Researcher: Which surface of the target, a co-chaperone DjlA N-terminal domain-containing protein, does this antibody Fv cover?

Target: MQLSATDALVHVMVMAAVSDKDVTDREMDRFAALISRWPVFENFDIGRLPEVASSCVETVNKAGLDALLDQIAQTLEPRLQETAYAIAVEIATVDLTLNQEELRMLEMIRDAFSIDRLTTAAIETSARIRHRRL

Starting design: VH: QVQLVQSGAEMKKPGASVKVSCKASGYISPRNYIHWVRQAPGQGLEWMGWINPEKGYTNYAQKFQDWVTMTRDTSINTAYMELRLRSDDTAVYYCARLMEDGYYSAFEDWGQGTLVTVSS VL: DIQMTQSPSFLSASVGDRVTITCRASQGIGKNLAWYQQKPGKAPKLLIYAASSLLRGVPSRFGGSGSGTEFTLTISSLQPEDFATYYCQQNNDTPYTFGPGTKVEIK

A model of the two together, with the target as the first chain:
């Protein structure tokens, strides 16, 4: 309930990456890289990333994904929900193929958020295009 | 341009509740939230919270958390703000909407305002 | 909560004057700042969003600048219809907060 907009975005990022109960060092490095590049995080203190990521995992373990998504949906206005979805897709598409858990996660986010269907499709398509291999 | 039309002025006593309506005329995206902002006489503007008209999710400023309830009826494009009144709640209450497609949020559409007067 | 302040609280000016109003945020808000004009008995009217972007239909004599914690609204040549109260507002994080206002009156 008391998440900042940027903490809510970090929570989406973490939940999109974590299929079990742990965050790996590789995943933390990827989170830090995304945070450093994306303008929405320009005021986020990177030193807080481990704390916020741990809080996210704890919330998922104690209250579940649906409860966390409802909390995030109550925190973010629509334009930031679009950014949140773009973050989730970016994290999920790093391996070039989506597994069933990742697909289910993206579907849950779409269902919880108020994002136009054409916008979610455009985000997904852009990520596929940008991550193509030669 | 969307027009937001609010219900008329109200006079109430402390301890009563008021329910102000805000009806959108014309098409609005169900994903564009309705915000409520108030202004006490001779004072500045104070954001109270928002409601997601599609999902019914709310975000209230902490000051109002235990006093306000925001609801909506999507079938008639109407949002409601109900406030349990205290003696210092005399104000004009506005509904407002953010810009539809900007990089940044700003309140482009405003209702005409509803004066709520609380008198003992 | 992000506190917003404005300077000056009150300003007396003549038609044709250049007017500058300053807004400060208690923490960095990037360019997440809007400016509104309000006349008595009327709802606020959006002038500037994203610190410096002029809303379509707003006269070009209005300009905005700044980022981070300090922002300005400038009216390059004050017109009779510009006598009003001006508010800044941050939209970086909830609760969204407004400055206390700057009243511009005729000299």
């Amino acid at each position: 309930m008391q998440l900042s907009a940027t903490d809510a975005l970090v929570h989406v990022m973490v939940m999109a990456a974590v299929s079990d109960k742990d965050v790996t060092d590789r995943e933390m490095d990827r989170f830090a890289a995304l945070i450093s590049r994306w303008p929405v995080f320009e005021n986020f203190d990177i030193g807080r990333l481990p704390e916020v990521a741990s809080s996210c995992v704890e919330t998922v373990n104690k209250a579940g994904l649906d409860a966390l998504l409802d909390q995030i949906a109550q925190t973010l206005e629509p334009r930031l929900q679009e950014t949140a979805y773009a973050i989730a897709v970016e994290i999920a598409t790093v391996d070039l193929t989506l597994n069933q858990e990742e697909l289910r996660m993206l579907e849950m986010i779409r269902d919880a958020f108020s994002i136009d269907r054409l916008t979610t499709a455009a985000i997904e398509t852009s990520a596929r295009i940008r991550h193509r291999r030669l | 341009q969307v027009q937001l039309v609010q219900s008329g002025a109200e006079m109430k006593k402390p301890g009563a509740s008021v329910k102000v309506s805000c009806k959108a005329s014309g098409y609005i995206s169900p994903r564009n939230y309705i915000h409520w902002v108030r202004q006490a006489p001779g004072q500045g503007l104070e954001w109270m919270g928002w409601i997601n008209p599609e999902k019914g999710y709310t975000n209230y400023a902490q000051k109002f958390q235990d006093w306000v309830t925001m609801t909506r009826d999507t079938s008639i494009n109407t949002a409601y703000m109900e406030l349990r009144l205290r003696s210092d709640d005399t104000a004009v209450y506005y509904c407002a909407r953010l810009m539809e497609d900007g990089y940044y949020s700003a309140f482009e559409d405003w209702g005409q305002g509803t004066l709520v007067t609380v008198s003992s | 909560d992000i506190q917003m302040t404005q300077s000056p609280s009150f300003l007396s000016a003549s038609v044709g004057d250049r007017v500058t109003i300053t807004c400060r945020a208690s923490q960095g808000i990037g360019k997440n700042l809007a400016w509104y004009q309000q006349k008595p008995g009327k709802a606020p009217k959006l002038l500037i969003y994203a610190a410096s972007s002029l809303l379509r239909g707003v006269p070009s004599r209005f300009g905005g600048s700044g980022s981070g914690t300090e922002f300005t609204l400038t009216i390059s040549s004050l017109q009779p219809e510009d006598f009003a109260t001006y508010y800044c507002q941050q939209n970086n994080d909830t609760p969204y907060t407004f400055g206390p206002g700057t009243k511009v009156e005729i000299k």

Modeller: It covers a patch of helices and loops, mainly D70 to Q81 and D111 to D116, plus residues near the N-terminus. Numbering is sequential along each chain; binder residues carry VH or VL, and all others are the target's. Every structure and binding effect here comes from computation, not experiment.

Researcher: VH Y57 hydrogen-bonds to D70 and rests against A73 and Q74; VL D93 contacts S4 and the A5 backbone. Is predicted binding tighter or looser after VH Y57->R/VL D93->Y?

Modeller: Far looser. No reliable bound arrangement emerges, so the contacts cannot tell us which substitution is responsible.

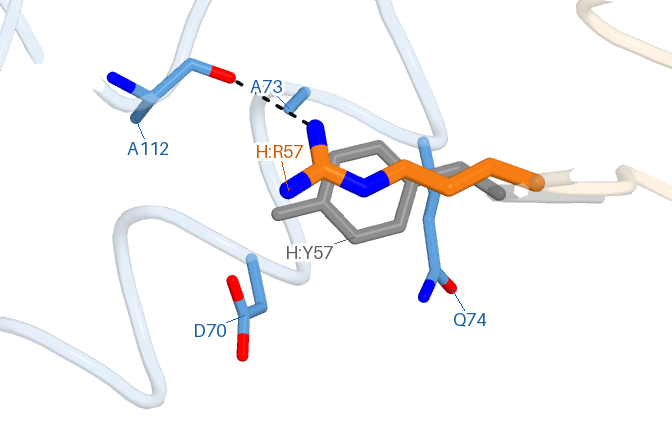
VH Y57->R near D70, A73 and Q74, with the old side chain gray, the new one orange and target residues blue. Here and below, any dashes link polar atoms that lie close in one sampled model; some don't hold up in repeat predictions, and the text doesn't count them.

Researcher: VH E54 hydrogen-bonds to S114, VH Y57 to D70, and VH Y104 grazes R79. Would you estimate that VH E54->Q/VH Y57->H/VH Y104->I strengthens, weakens or preserves binding?

Modeller: Weakens it greatly, by this estimate, leaving no trustworthy pose. Histidine may not reproduce tyrosine's reach and packing, but its effect is not isolated.

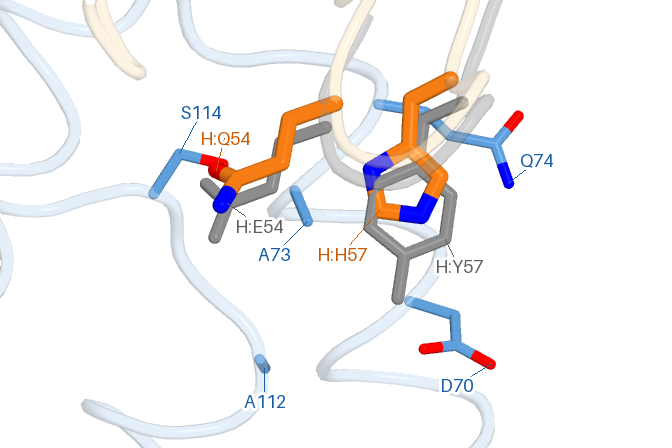
VH Y57->H/VH E54->Q beside D70, Q74 and S114.

Researcher: The backbone of VH Y103 bonds to R79, while VL N92 brushes A5 and N43. Your verdict on VH Y103->D/VL N92->Y: tighter, looser or the same?

Modeller: Tighter in the prediction, so this becomes the reference, the design that subsequent substitutions build on. Both new residues touch the target only lightly, and the backbone bond disappears. Aspartate may suit the positive R79, though the contacts alone don't explain the gain.

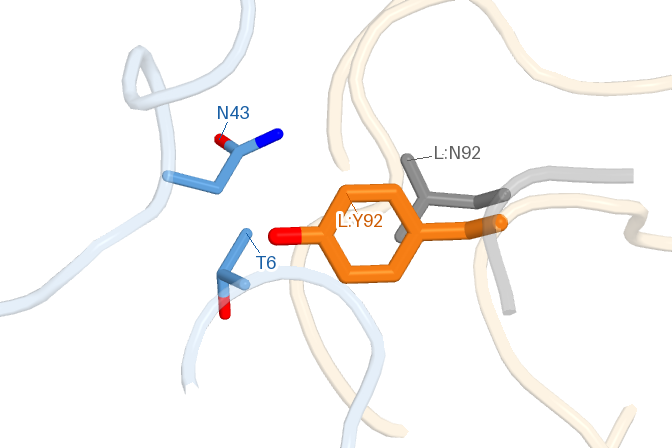
VL N92->Y near T6 and N43.

Researcher: VH R31 lies against S114, I115 and D116, VH Y57 bonds to D70, and VL Y96 to E77. Does modelled binding rise after VH R31->Y/VH Y57->G/VL Y96->R?

Modeller: No, it falls sharply, with no dependable pose. Replacing several contacting side chains together probably removes too much support.

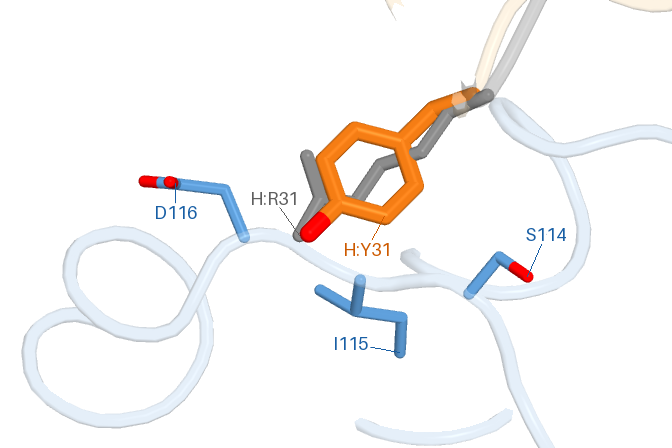
VH R31->Y beside S114, I115 and D116.

Researcher: VH E54 bonds to S114, VH G102 skims R79, and VL T94 has no lasting contact. Is VH E54->N/VH G102->P/VL T94->F expected to outperform the reference?

Modeller: No, it underperforms badly, and its placement is uncertain. Proline might distort CDR-H3, or phenylalanine might crowd the interface.

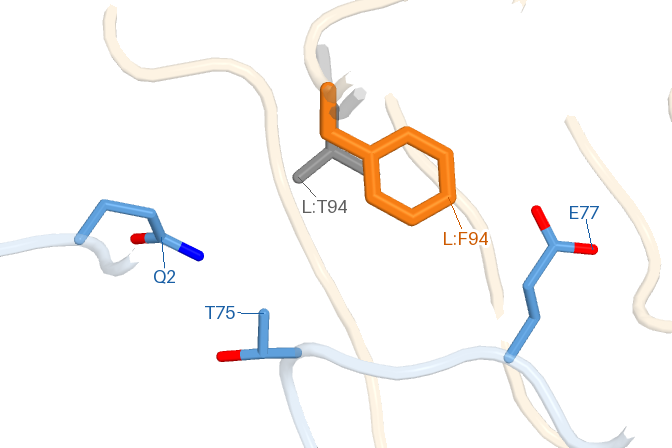
VL T94->F near Q2, T75 and E77.

Researcher: VH Y33 sits against E77 and P78, bonding to Q81 and the L76 backbone; VL D93 meets S4 and A5. How does VH Y33->R/VL D93->E compare in predicted affinity?

Modeller: It falls far short of the reference, without a credible pose. Charged, flexible arginine may be a poor replacement for a ring lying against the target's proline.

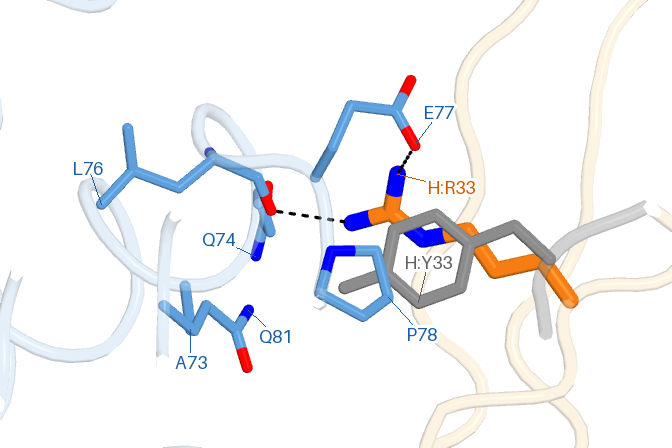
VH Y33->R among L76, E77, P78 and Q81.

Researcher: VH Y104 grazes R79, and VL Y96 both bonds to and leans on E77. Tighter or looser after VH Y104->E/VL Y96->W?

Modeller: Tighter, as modelled, and both carry forward. VL W96 lies against E77 without the hydrogen bond, VH E104 still grazes R79, and the VH D103 backbone now bonds to R79. A broader ring and extra negative charge near that arginine could each help.

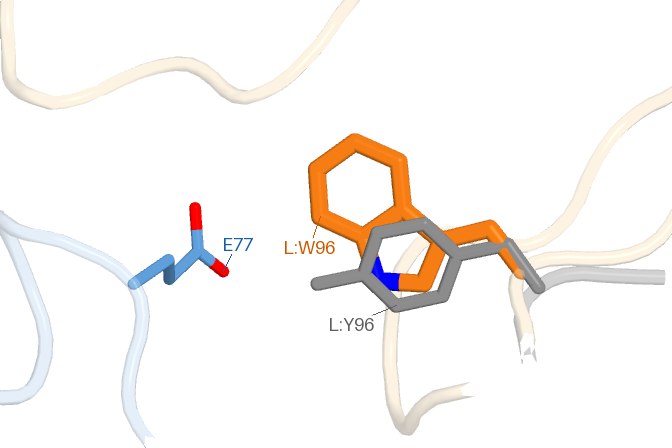
VL Y96->W beside E77.

Researcher: VH D103 has that backbone bond but sits near the similarly charged E82; VL G28 brushes N43. Does VH D103->N/VL G28->S strengthen, weaken or preserve binding?

Modeller: Weakens it, by the computed estimate. VL S28 bonds to N43, but VH N103 loses the R79 bond. Attraction to R79 may matter more than repulsion from E82.

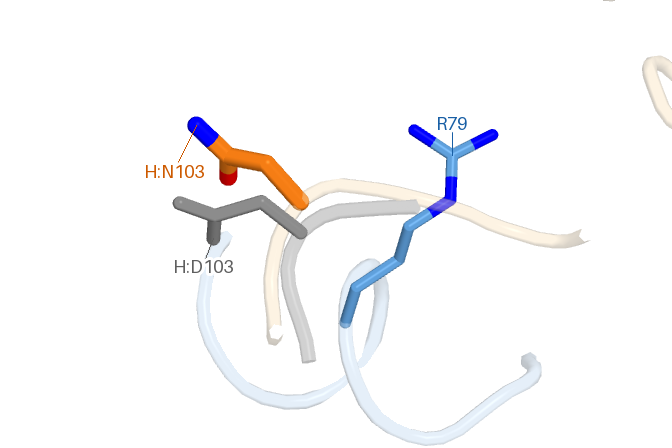
VH D103->N near R79.

Researcher: VH E104 skims R79, and VL W96 rests on E77. What is the verdict on VH E104->F/VL W96->P?

Modeller: Much looser predicted binding, with no reliable pose. Losing either the charge or tryptophan's broad face could contribute.

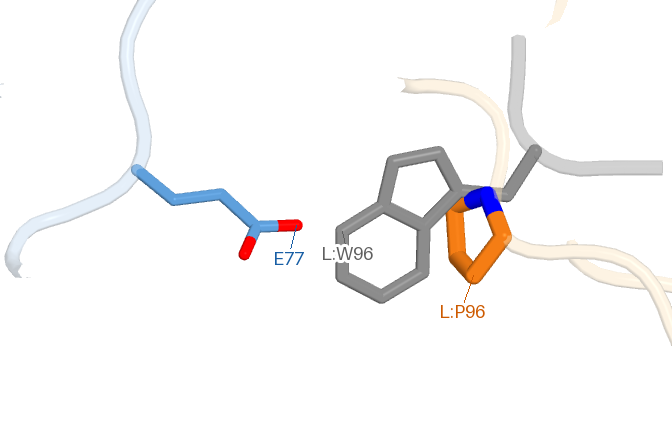
VL W96->P beside E77.

Researcher: VH Y33 contacts P78 and Q81, VH Y57 spans D70, A73 and Q74, and VH E104 grazes R79. Does binding rise after VH Y33->W/VH Y57->K/VH E104->Y?

Modeller: No, it is predicted to fall. VH W33 lies against E77, P78 and Q81 without the hydrogen bond, VH K57 forms a salt bridge with D70 but loses A73, and VH Y104 stays peripheral. The new charge pair apparently cannot offset the combined losses.

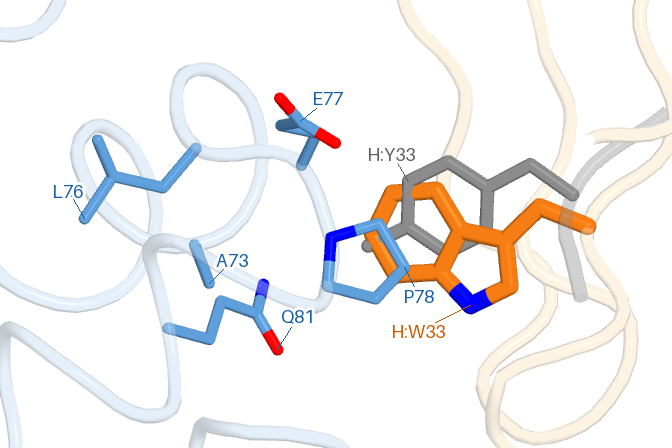
VH Y33->W among E77, P78 and Q81.

Researcher: VH E54 bonds to S114 and VH D103 to R79, while VL L55 has no stable contact. Is it correct that VH E54->K/VH D103->Y/VL L55->G outperforms the reference?

Modeller: No, it underperforms in the prediction. VH K54 bonds to the F113 backbone instead, VH Y103 only brushes R79 and E82, and VL G55 remains unengaged. Giving up the S114 and R79 bonds is a plausible cost.

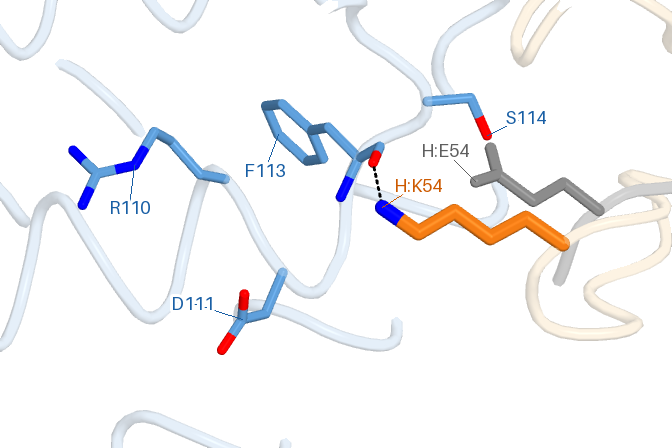
VH E54->K near F113 and S114.

Researcher: VH R31 covers S114 to D116, while VH T58 and VH G102 lightly touch Q74 and R79, respectively. How does VH R31->N/VH T58->S/VH G102->Q compare?

Modeller: Its expected affinity falls far short. VH N31 contacts P78 instead, the other replacements stay marginal, and the VH Y60 backbone gains a bond to Q2. Asparagine probably lacks the reach to cover the D116 loop.

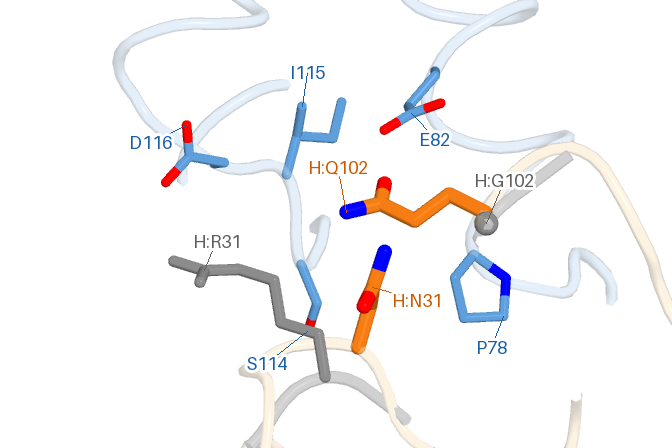
VH R31->N/VH G102->Q with P78, E82 and S114 to D116.

Researcher: VH N59 bonds to the Q74 backbone, and VL G28 skims N43. Tighter or looser after VH N59->T/VL G28->Y?

Modeller: Far looser, as computed. VH T59 keeps the bond and VL Y28 engages E42 and N43, while VH W50 loses its packing against T75. These contacts don't readily explain so large a drop.

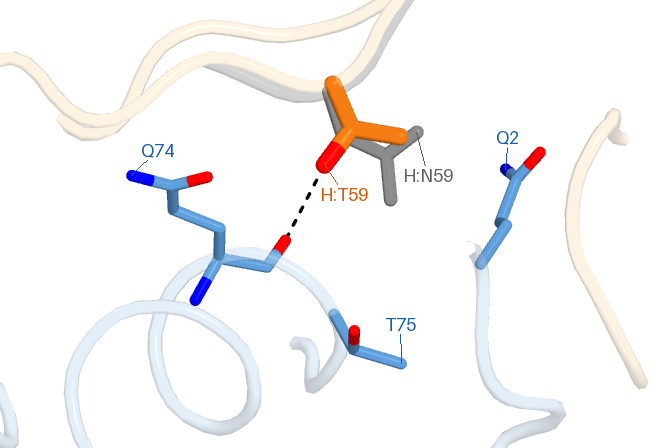
VH N59->T near Q2, Q74 and T75.

Researcher: VH Y57 contacts D70, A73 and Q74; VL T94 has no regular partner. What is your estimate for VH Y57->T/VL T94->K?

Modeller: Predicted binding weakens greatly. VL K94 reaches T75 and bonds to its backbone, but VH T57 merely brushes Q74. Threonine seems too short to span that helix.

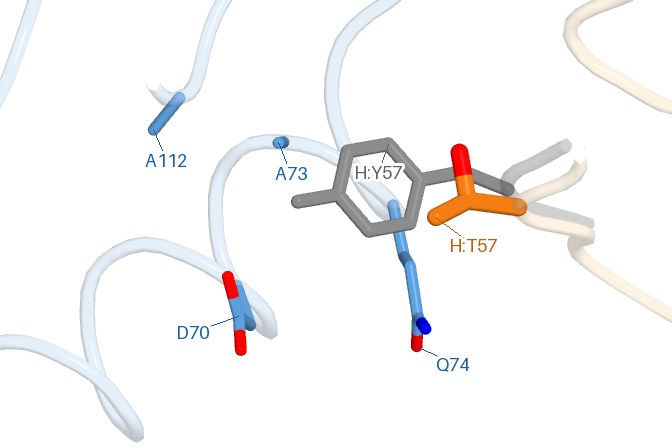
VH Y57->T beside D70, A73 and Q74.

Researcher: VH Y33 rests on P78 and bonds to Q81, VH M99 has no persistent contact, and VL G30 grazes N43. Your verdict on VH Y33->L/VH M99->I/VL G30->S?

Modeller: Tighter by prediction, making this the reference. VH L33 fits against E77 and P78, VH I99 stays unengaged, and VL S30 hydrogen-bonds to E42 and N43. VL Y92 also bonds to N43, and VH K55 meets S114. Lost are the R79 bonds from VH D103 and VL N32, and VH W50's contact with T75. Nonpolar packing and a better hold on the N43 loop may outweigh those losses, though this trial isolates neither.

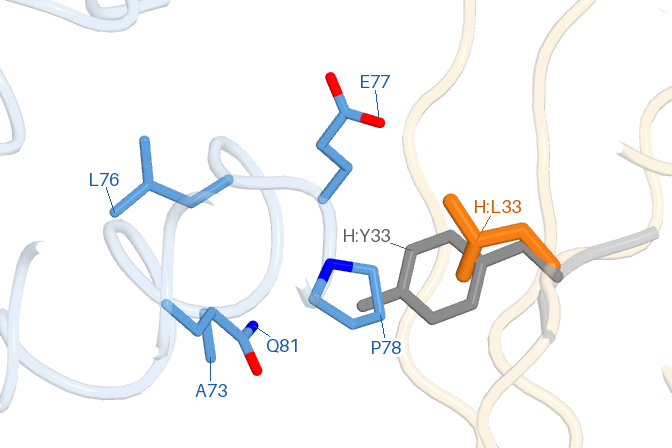
VH Y33->L among E77, P78 and Q81.

Researcher: VH N52 and VH E54 both hydrogen-bond to S114. Does binding rise after VH N52->D/VH E54->N?

Modeller: No, modelled binding falls. VH D52 keeps its bond and VL W96 regains packing against E77, but VH N54 scarcely reaches S114, and VH K55 no longer rests there. A reduced hold on S114 is the likely cause.

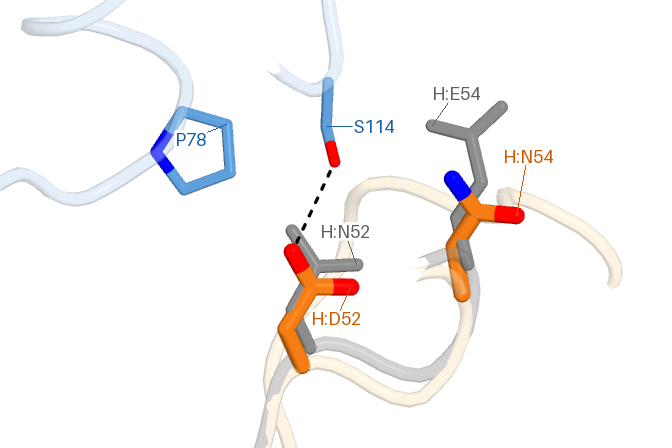
VH N52->D/VH E54->N near P78 and S114.

Researcher: Which design comes out best overall?

Modeller: The one carrying VH Y33->L/VH M99->I/VH Y103->D/VH Y104->E and VL G30->S/VL N92->Y/VL Y96->W, predicted to bind far better than the start.

Its sequence: VH: QVQLVQSGAEMKKPGASVKVSCKASGYISPRNLIHWVRQAPGQGLEWMGWINPEKGYTNYAQKFQDWVTMTRDTSINTAYMELRLRSDDTAVYYCARLIEDGDESAFEDWGQGTLVTVSS VL: DIQMTQSPSFLSASVGDRVTITCRASQGISKNLAWYQQKPGKAPKLLIYAASSLLRGVPSRFGGSGSGTEFTLTISSLQPEDFATYYCQQNYDTPWTFGPGTKVEIK

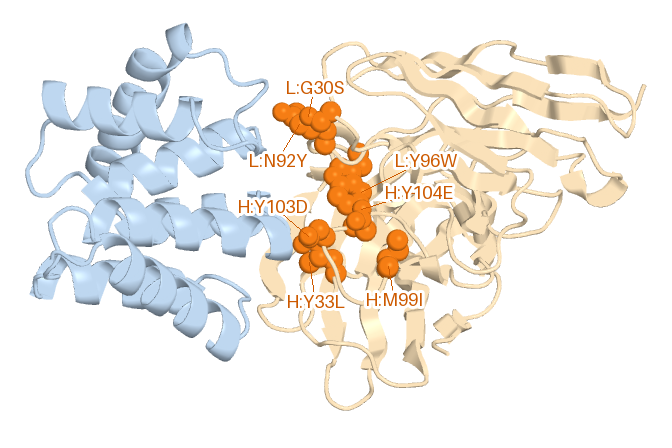
The whole final complex, with the target pale blue, the binder pale orange and substituted side chains as orange spheres.

Researcher: So what does this target want from a binder?

Modeller: The predictions favor tyrosine at VH 57 across D70, A73 and Q74, with VH N59 bonding alongside. Around E77, they favor packing from VH W50 and VH L33, hydrogen bonds from VH S105, and an aromatic ring at VL 96. The S114 loop suits long, positive VH R31 opposite D116, supported by polar VH N52, VH E54 and VH K55. Acidic residues at VH 103 and 104 appear useful near R79, as do the hydroxyls of VL S30 and VL Y92 near N43, while VL D93 holds S4 and A5.

They argue against replacing VH Y57 or VH E54, shortening VH R31, enlarging VH G102, or putting arginine or proline at VL 96. Because substitutions always come in groups here, each preference is an inference. A new hydrogen bond or salt bridge often fails to help when established contacts are lost to gain it.